# Replacements in an antibody Fv against a BLUF domain-containing protein

The target was a BLUF domain-containing protein from Gammaproteobacteria.

Target sequence: MPLRAVAYASEATSGLSMDHVDDLARAAARFNFEAGVTGVLLYDGLRFLQYIEGPEDSINVVYSRILSARSHCEVIELGRGRVSGRFFPYWSMRLLWVDDSEIRSVARSNWDGLSRGGALRQLSLVVAPHLG

The starting binder was an antibody Fv: VH: QVQLQQSDAELVKPGASVKISCKASGYTFNFFFIHWVKQKPEQGLEWIGYINPYTGVTKYNEKFKGKATLTADKSSSTAYMQLNSLTSEDSAVYFCKMSNGHYWGQGTTLTVSS VL: DIVMTQSQKFMSTSLGNRVSVTCKASQNVYDDLAWFQQKPGQSPKTLIYSATSRASGVPDRFTGSGSGTDFTLTINNVQSEDLAEYFCQQDADYPFTFGGGTKLEIK

Here is the predicted structure of the unmutated complex.
Amino acid sequence: MPLRAVAYASEATSGLSMDHVDDLARAAARFNFEAGVTGVLLYDGLRFLQYIEGPEDSINVVYSRILSARSHCEVIELGRGRVSGRFFPYWSMRLLWVDDSEIRSVARSNWDGLSRGGALRQLSLVVAPHLG
Amino acid sequence: QVQLQQSDAELVKPGASVKISCKASGYTFNFFFIHWVKQKPEQGLEWIGYINPYTGVTKYNEKFKGKATLTADKSSSTAYMQLNSLTSEDSAVYFCKMSNGHYWGQGTTLTVSS
Amino acid sequence: DIVMTQSQKFMSTSLGNRVSVTCKASQNVYDDLAWFQQKPGQSPKTLIYSATSRASGVPDRFTGSGSGTDFTLTINNVQSEDLAEYFCQQDADYPFTFGGGTKLEIK
Repeated sequence: MPLRAVAYASEATSGLSMDHVDDLARAAARFNFEAGVTGVLLYDGLRFLQYIEGPEDSINVVYSRILSARSHCEVIELGRGRVSGRFFPYWSMRLLWVDDSEIRSVARSNWDGLSRGGALRQLSLVVAPHLG
Repeated sequence: QVQLQQSDAELVKPGASVKISCKASGYTFNFFFIHWVKQKPEQGLEWIGYINPYTGVTKYNEKFKGKATLTADKSSSTAYMQLNSLTSEDSAVYFCKMSNGHYWGQGTTLTVSS
Repeated sequence: DIVMTQSQKFMSTSLGNRVSVTCKASQNVYDDLAWFQQKPGQSPKTLIYSATSRASGVPDRFTGSGSGTDFTLTINNVQSEDLAEYFCQQDADYPFTFGGGTKLEIK
């Protein structure tokens, strides 16, 4: 079964509370679990960066919901394409609170060709310290 | 509106420890990392590390591992830096800084004197 | 560690002039470069972040330029309140590092 992935960055809607962000992540995790989608969501207090992976039809459905969500705006697709395996297979959606420098480092990475461009390596380097 | 209020200047003896506080107001404390910076007049500015106040996750400049310990208290919106085994090389002004928005505390002067 | 070099430790100018403070990185820092102003006895104040973006409340006579390894803070129409020390900082790679500073004097 071919796997697809997409990554994007966005600006959080002003006035989101900590509890609201946690609730969004839990709701996303529940929906993504049913769709067979795994991924991570980075948040630095102002911006989101998300990477999702899974079956193509599932990715299309999940990403359409993301694009219509009211919790953010100014969505910029960083990249999409085929992946040979899951990079984050154990999480339907893992929310990680990160530094703004860390979102910038991931967003500016080379997302062309996804795994070939080195962006997923950079994402993994940012994710690891925050897993605890 | 956003304010980072640091604890008062400290005068301490070599070998002691100190704990510098940084109390945040005017924003949601858990949303933004707190960074710590050391300033010596002739040696400039050095980044010490950061703390994620929500998770407690820290990262340190290697030069300060074992010297500095960063903690945070969500209930009081306060970040802390403890400096151990003080020597005269630790005499400096120490700043806390909010990530995003780039707000700085007023600084805490530490003097280590025999 | 990435070394940030501000080659001019002191600069002197007159009111109304244009001055440029430079900062060079020992390796690529992309646009992850901030400029701070520090007046005597005060904490630093962020002027510029992401190489070119002015922080809130900073006059438009302050401009940041450059990317990669070479960066410039330009102060147009220098005012008396611009008497300060100016530092660059990179936050592209750990540890984050600062330039040595440039003190601006007004004749």

The site comprised the target's helical M18, D19, D22, D100–E102, R104, R108, P129 and H130, strand residues Y43 and W97, and loop residues L16, D44–L46, V98 and D99. Below, binder residues are marked VH or VL and numbered sequentially along each chain; unmarked residues are the target's. All structures and binding effects came from computation, not laboratory measurement.

## Step 1: VH H35->N

VH H35->N, in CDR-H1, appeared to improve predicted binding. The histidine had hydrogen-bonded to D99. The smaller asparagine made no steady target contact, but VH S99 now bonded to D99, so the gain may have come from a better arrangement around that carboxylate. This variant became the working design.

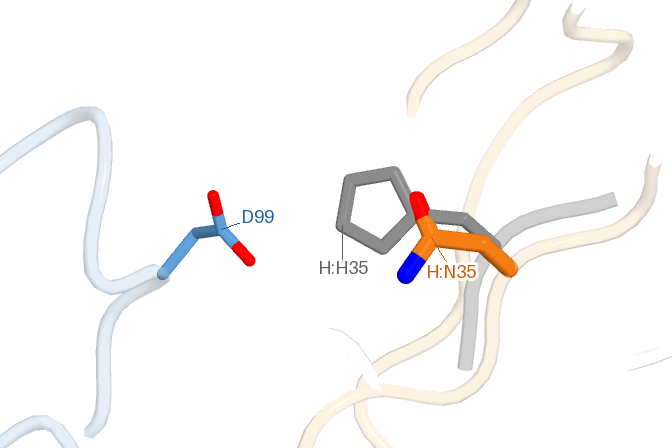
VH H35->N near target D99, with the old side chain gray, the new one orange and target residues blue. Only one of the repeated predictions is pictured each time, with dashes for its possible hydrogen bonds; some don't hold up in repeat predictions, and the text doesn't count them.

## Step 2: VH F31->W, F33->W and Y54->W

This variant performed far worse in prediction than the working design and was dropped. In CDR-H1, VH F31 had rested against M18 and W97, and VH F33 against W97, V98, D99 and H130. VH Y54, in CDR-H2, had touched M18. With the tryptophans, no reliable binding pose emerged. Their larger rings may have crowded the interface, but none could be blamed individually.

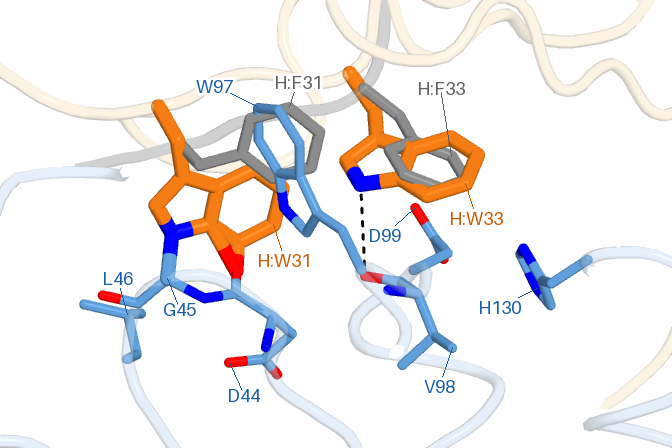
VH F33->W and F31->W with target D44–L46, W97–D99 and H130.

## Step 3: VH F33->I

What VH F33->I did to predicted binding was weaken it sharply, and it was not kept. The complex could no longer be modelled with confidence. Isoleucine is shorter and branched, and probably could not cover the surface that the ring had spanned from W97 to H130.

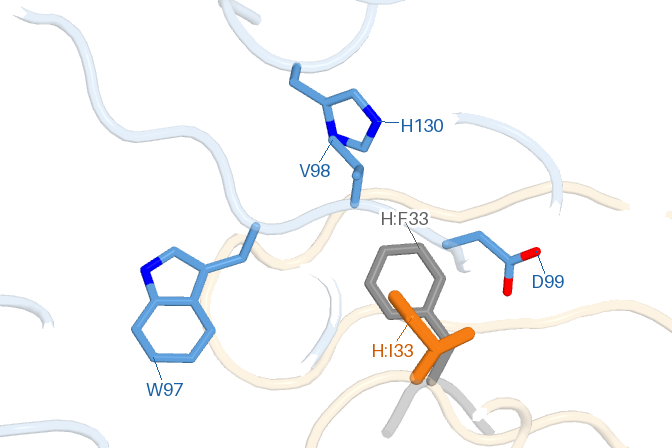
VH F33->I with target W97–D99 and H130.

## Step 4: VH F33->I, VH S99->K and VL Y30->H

Predicted affinity improved after these replacements, and all were carried forward. VH I33 retained contact only with D99. In CDR-H3, VH K99 exchanged the serine's hydrogen bond for salt bridges to D99 and D100, although it lay near the like charge of R104. VL H30, in CDR-L1, lay against R108 as the tyrosine had. Nearby, VH F32 gained contact with D44 and W97, and VH N30 bonded to the L16 backbone, while VH F31 lost W97.

The isoleucine had hurt on its own, so its effect depended on its companions. A lysine reaching neighboring acids was a plausible source of the gain, but it was never tested separately.

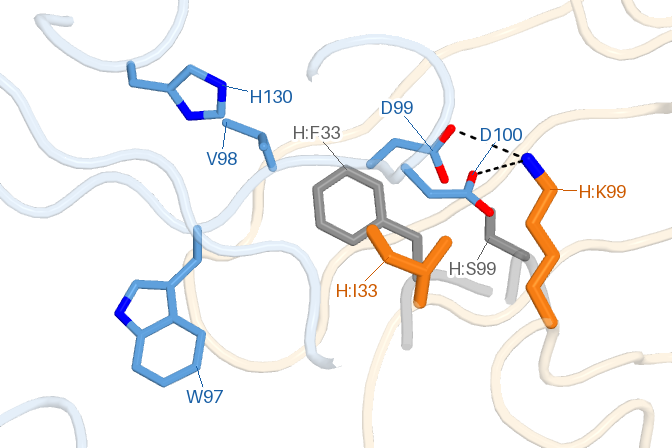
VH F33->I and S99->K with target W97–D100 and H130.

## Step 5: VH N30->Y, VH Y54->Q and VL F96->S

Against the working design, this combination likely lost heavily on predicted binding and was discarded. VH N30 had contacted M18 and the L16 backbone. VH Y54 had lain against M18 and W97 while hydrogen-bonding to D22, and VL F96, in CDR-L3, had touched S101. The variant had no dependable pose. Losing aromatic packing or adding bulk near M18 could each have contributed.

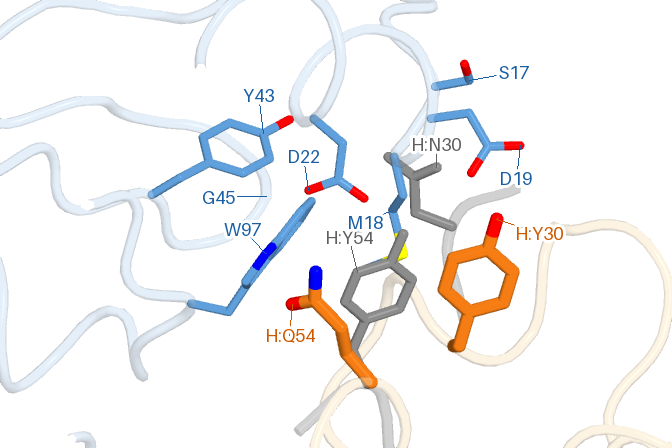
VH Y54->Q and N30->Y, laid onto the earlier design's pose, near target M18, D22 and W97.

## Step 6: VH F31->Y

VH F31->Y was flagged for a possible large loss of predicted affinity and was set aside. The phenylalanine had only grazed M18, whereas the tyrosine packed against M18 and W97. However, VH N30 lost M18 and VH F32 lost W97. The tyrosine may have displaced its neighbors, although these contacts hardly explained so large a drop.

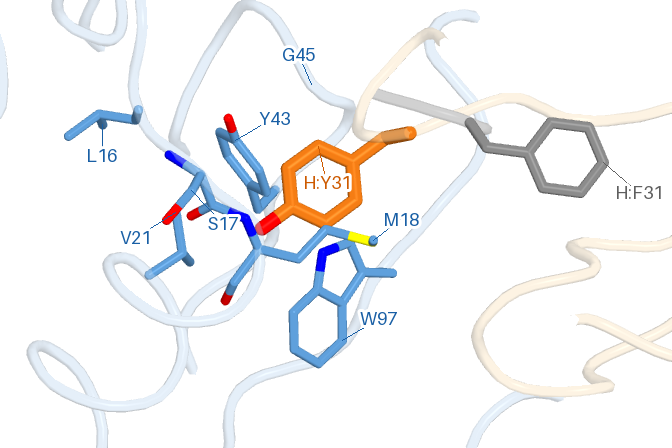
VH F31->Y near target L16–M18 and W97.

## Step 7: VH Y54->M

VH Y54->M appeared to impair predicted binding severely, leaving no trustworthy pose, and the tyrosine stayed. Methionine has neither a flat ring to lay against M18 and W97 nor a hydroxyl for D22. Tyrosine's combination of the two probably suited this partly greasy, partly acidic patch.

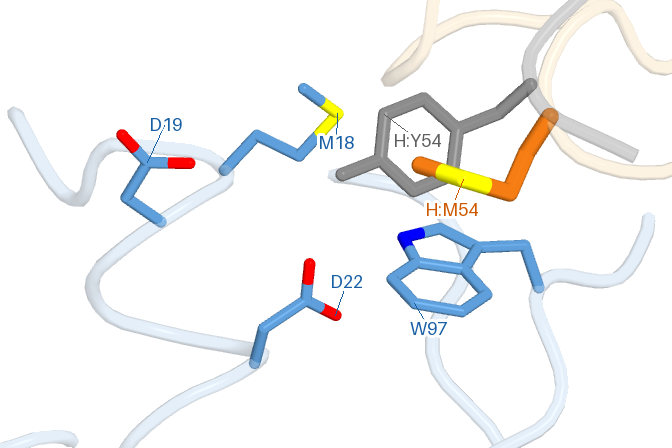
VH Y54->M with target M18, D19, D22 and W97.

## Step 8: VH V57->T

The VH V57->T variant performed far worse in prediction and was not adopted. This CDR-H2 valine had leaned on H130, and the variant could not be placed reliably. Threonine is similar in shape but swaps a methyl for a hydroxyl, suggesting that a fully nonpolar contact mattered, though the penalty was surprisingly large.

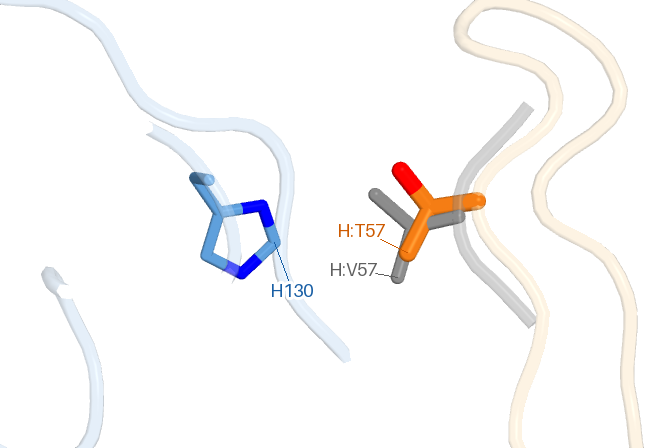
VH V57->T, laid onto the earlier design's pose, beside target H130.

## Step 9: VH I33->E, VL D91->G and VL F96->R

These replacements greatly weakened predicted binding and were abandoned. VH I33 had touched D99, and VL F96 had touched S101. VL D91, in CDR-L3, had held R104 through a salt bridge and a backbone hydrogen bond, despite lying near D100. No convincing pose remained. The set put an acid beside D99, removed an acidic partner of R104 and added a positive charge in its vicinity, any of which might have hurt.

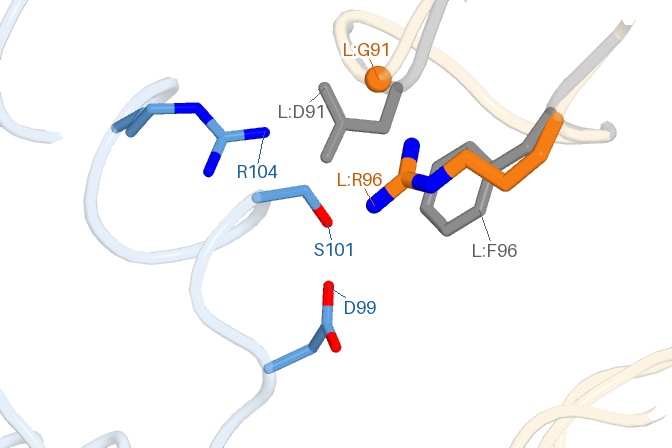
VL D91->G and F96->R, laid onto the earlier design's pose, with target D99, S101 and R104.

## Step 10: VL H30->D

Predicted affinity fell steeply after VL H30->D, so the histidine remained. An acid near R108 might have formed a salt bridge, yet the binding pose became uncertain. Both tyrosine and histidine had packed against that arginine, so a ring may have mattered more than charge.

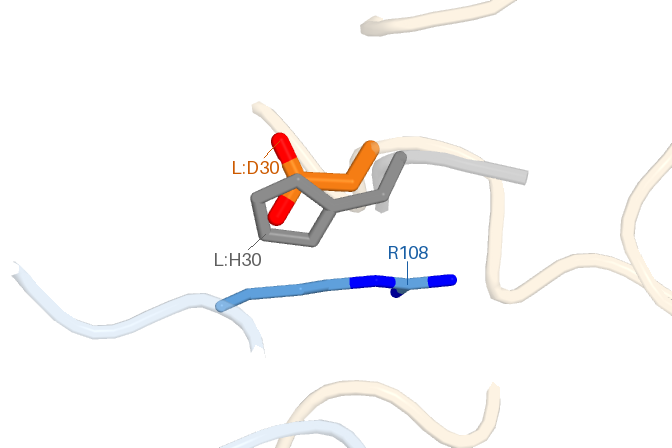
VL H30->D beside target R108.

## Step 11: VH F31->Y, VL D32->Y and VL D91->Y

This trio likely lost to the working design by a wide predicted margin and went no further. VL D32, in CDR-L1, had formed salt bridges with R104 and R108, and VL D91 with R104. Neutral tyrosines cannot do this, and no credible pose was found. However, VH F31->Y, near M18, had already been harmful alone, so the cost of losing the acids stayed unclear.

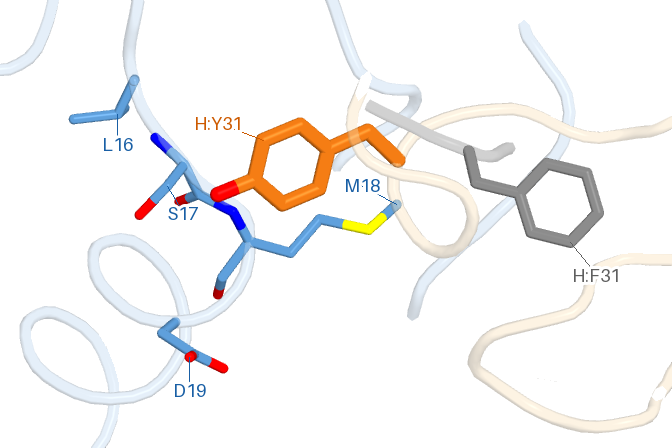
VH F31->Y, laid onto the earlier design's pose, with target L16–D19.

## Step 12: VL H30->E

VL H30->E raised a flag for a possible major loss of predicted affinity and was rejected. Glutamate reaches farther than aspartate, but it too gave no settled pose in place of the ring against R108. Short reach therefore seemed an unlikely explanation for step 10. With VL D31 and VL D32 adjacent, another acid may have overloaded the loop with negative charge.

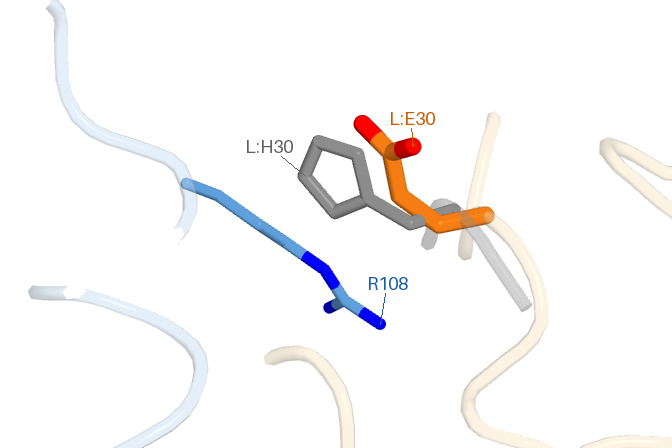
VL H30->E beside target R108.

## Step 13: VH F31->L, VH V57->A and VL D32->S

Together these appeared to impair predicted binding badly, and none was kept. They shrank the side chains beside M18 and H130 and removed the acid bridging R104 and R108. The salt bridges were an obvious potential cost, but without a reliable pose or separate tests, the cause stayed open.

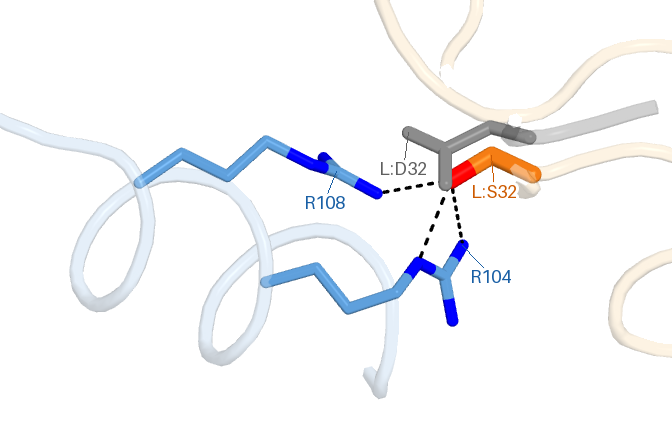
VL D32->S with target R104 and R108.

## Step 14: VH Y50->R, VH T55->V and VL Y94->L

This variant performed far worse in prediction, and the working design stood. In CDR-H2, VH Y50 had packed against D99 and VH T55 against W97. VL Y94, in CDR-L3, had hydrogen-bonded to S101, which a leucine side chain cannot do. Arginine might have complemented D99 and E102, but no well-defined pose emerged, and the effects could not be separated.

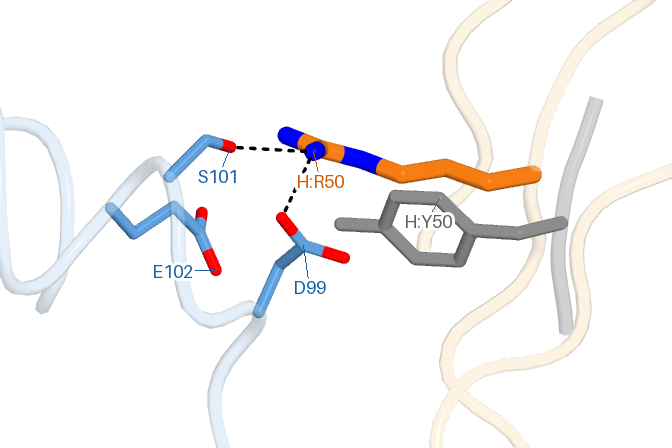
VH Y50->R with target D99, S101 and E102.

## Step 15: VH N100->L

VH N100->L, in CDR-H3, strengthened predicted binding and was carried forward. The asparagine had touched L46 and hydrogen-bonded to the D44 backbone. Leucine gave up that bond and nestled against G45 and L46. Elsewhere, VL Y94 gained a hydrogen bond to E102, while VH N30 lost its bond to L16. Covering the nonpolar loop surface probably outweighed the lost polar contacts.

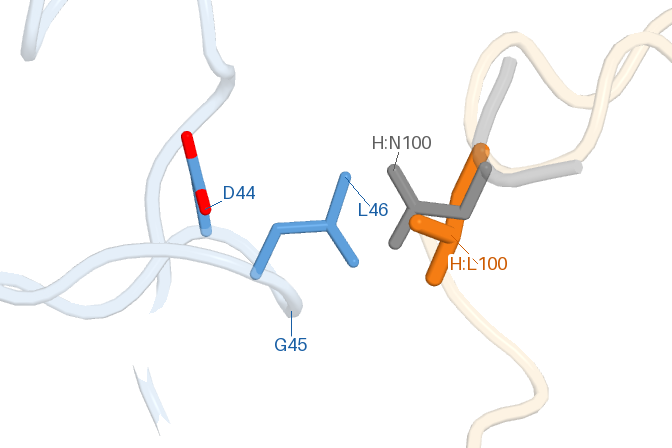
VH N100->L with target D44, G45 and L46.

## The resulting design

The best design carried VH F33->I, H35->N, S99->K and N100->L, plus VL Y30->H. It was predicted to bind far better than the start, with moderate confidence in the modelled interface.

Final sequence: VH: QVQLQQSDAELVKPGASVKISCKASGYTFNFFIINWVKQKPEQGLEWIGYINPYTGVTKYNEKFKGKATLTADKSSSTAYMQLNSLTSEDSAVYFCKMKLGHYWGQGTTLTVSS VL: DIVMTQSQKFMSTSLGNRVSVTCKASQNVHDDLAWFQQKPGQSPKTLIYSATSRASGVPDRFTGSGSGTDFTLTINNVQSEDLAEYFCQQDADYPFTFGGGTKLEIK

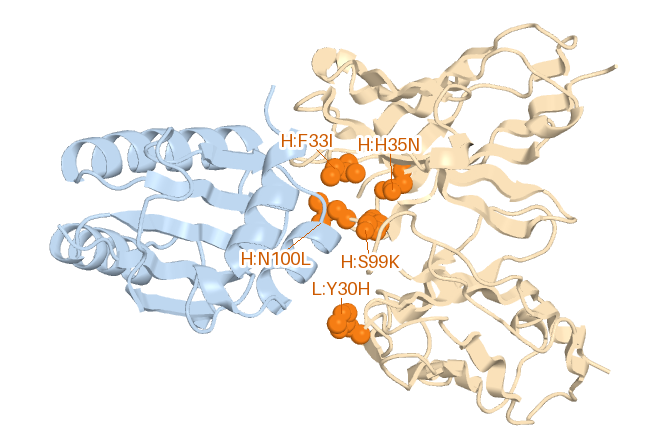
The whole final complex, with the target pale blue, the binder pale orange and side chains that differ from the start as orange spheres.

## What this target wanted from a binder

The predictions favored aromatic packing around M18 and W97, supplied by VH F32 and VH Y54, whose hydroxyl also reached D22. Nonpolar side chains suited G45 and L46 (VH L100) and H130 (VH V57). At the acidic stretch, the favored design paired VH K99 with D99 and D100, offered VH Y50 and VL Y94 to E102, and had asparagine at VH 35. Across R104 and R108, it placed the acids VL D31, D32 and D91, with a ring at VL 30.

The predictions disfavored acids at VL 30, tyrosine at VH 31, methionine at VH 54 and threonine at VH 57. Isoleucine at VH 33 was favored only alongside VH K99 and VL H30. Variants lacking VL D32 or VL D91 also fared poorly, though each carried other replacements.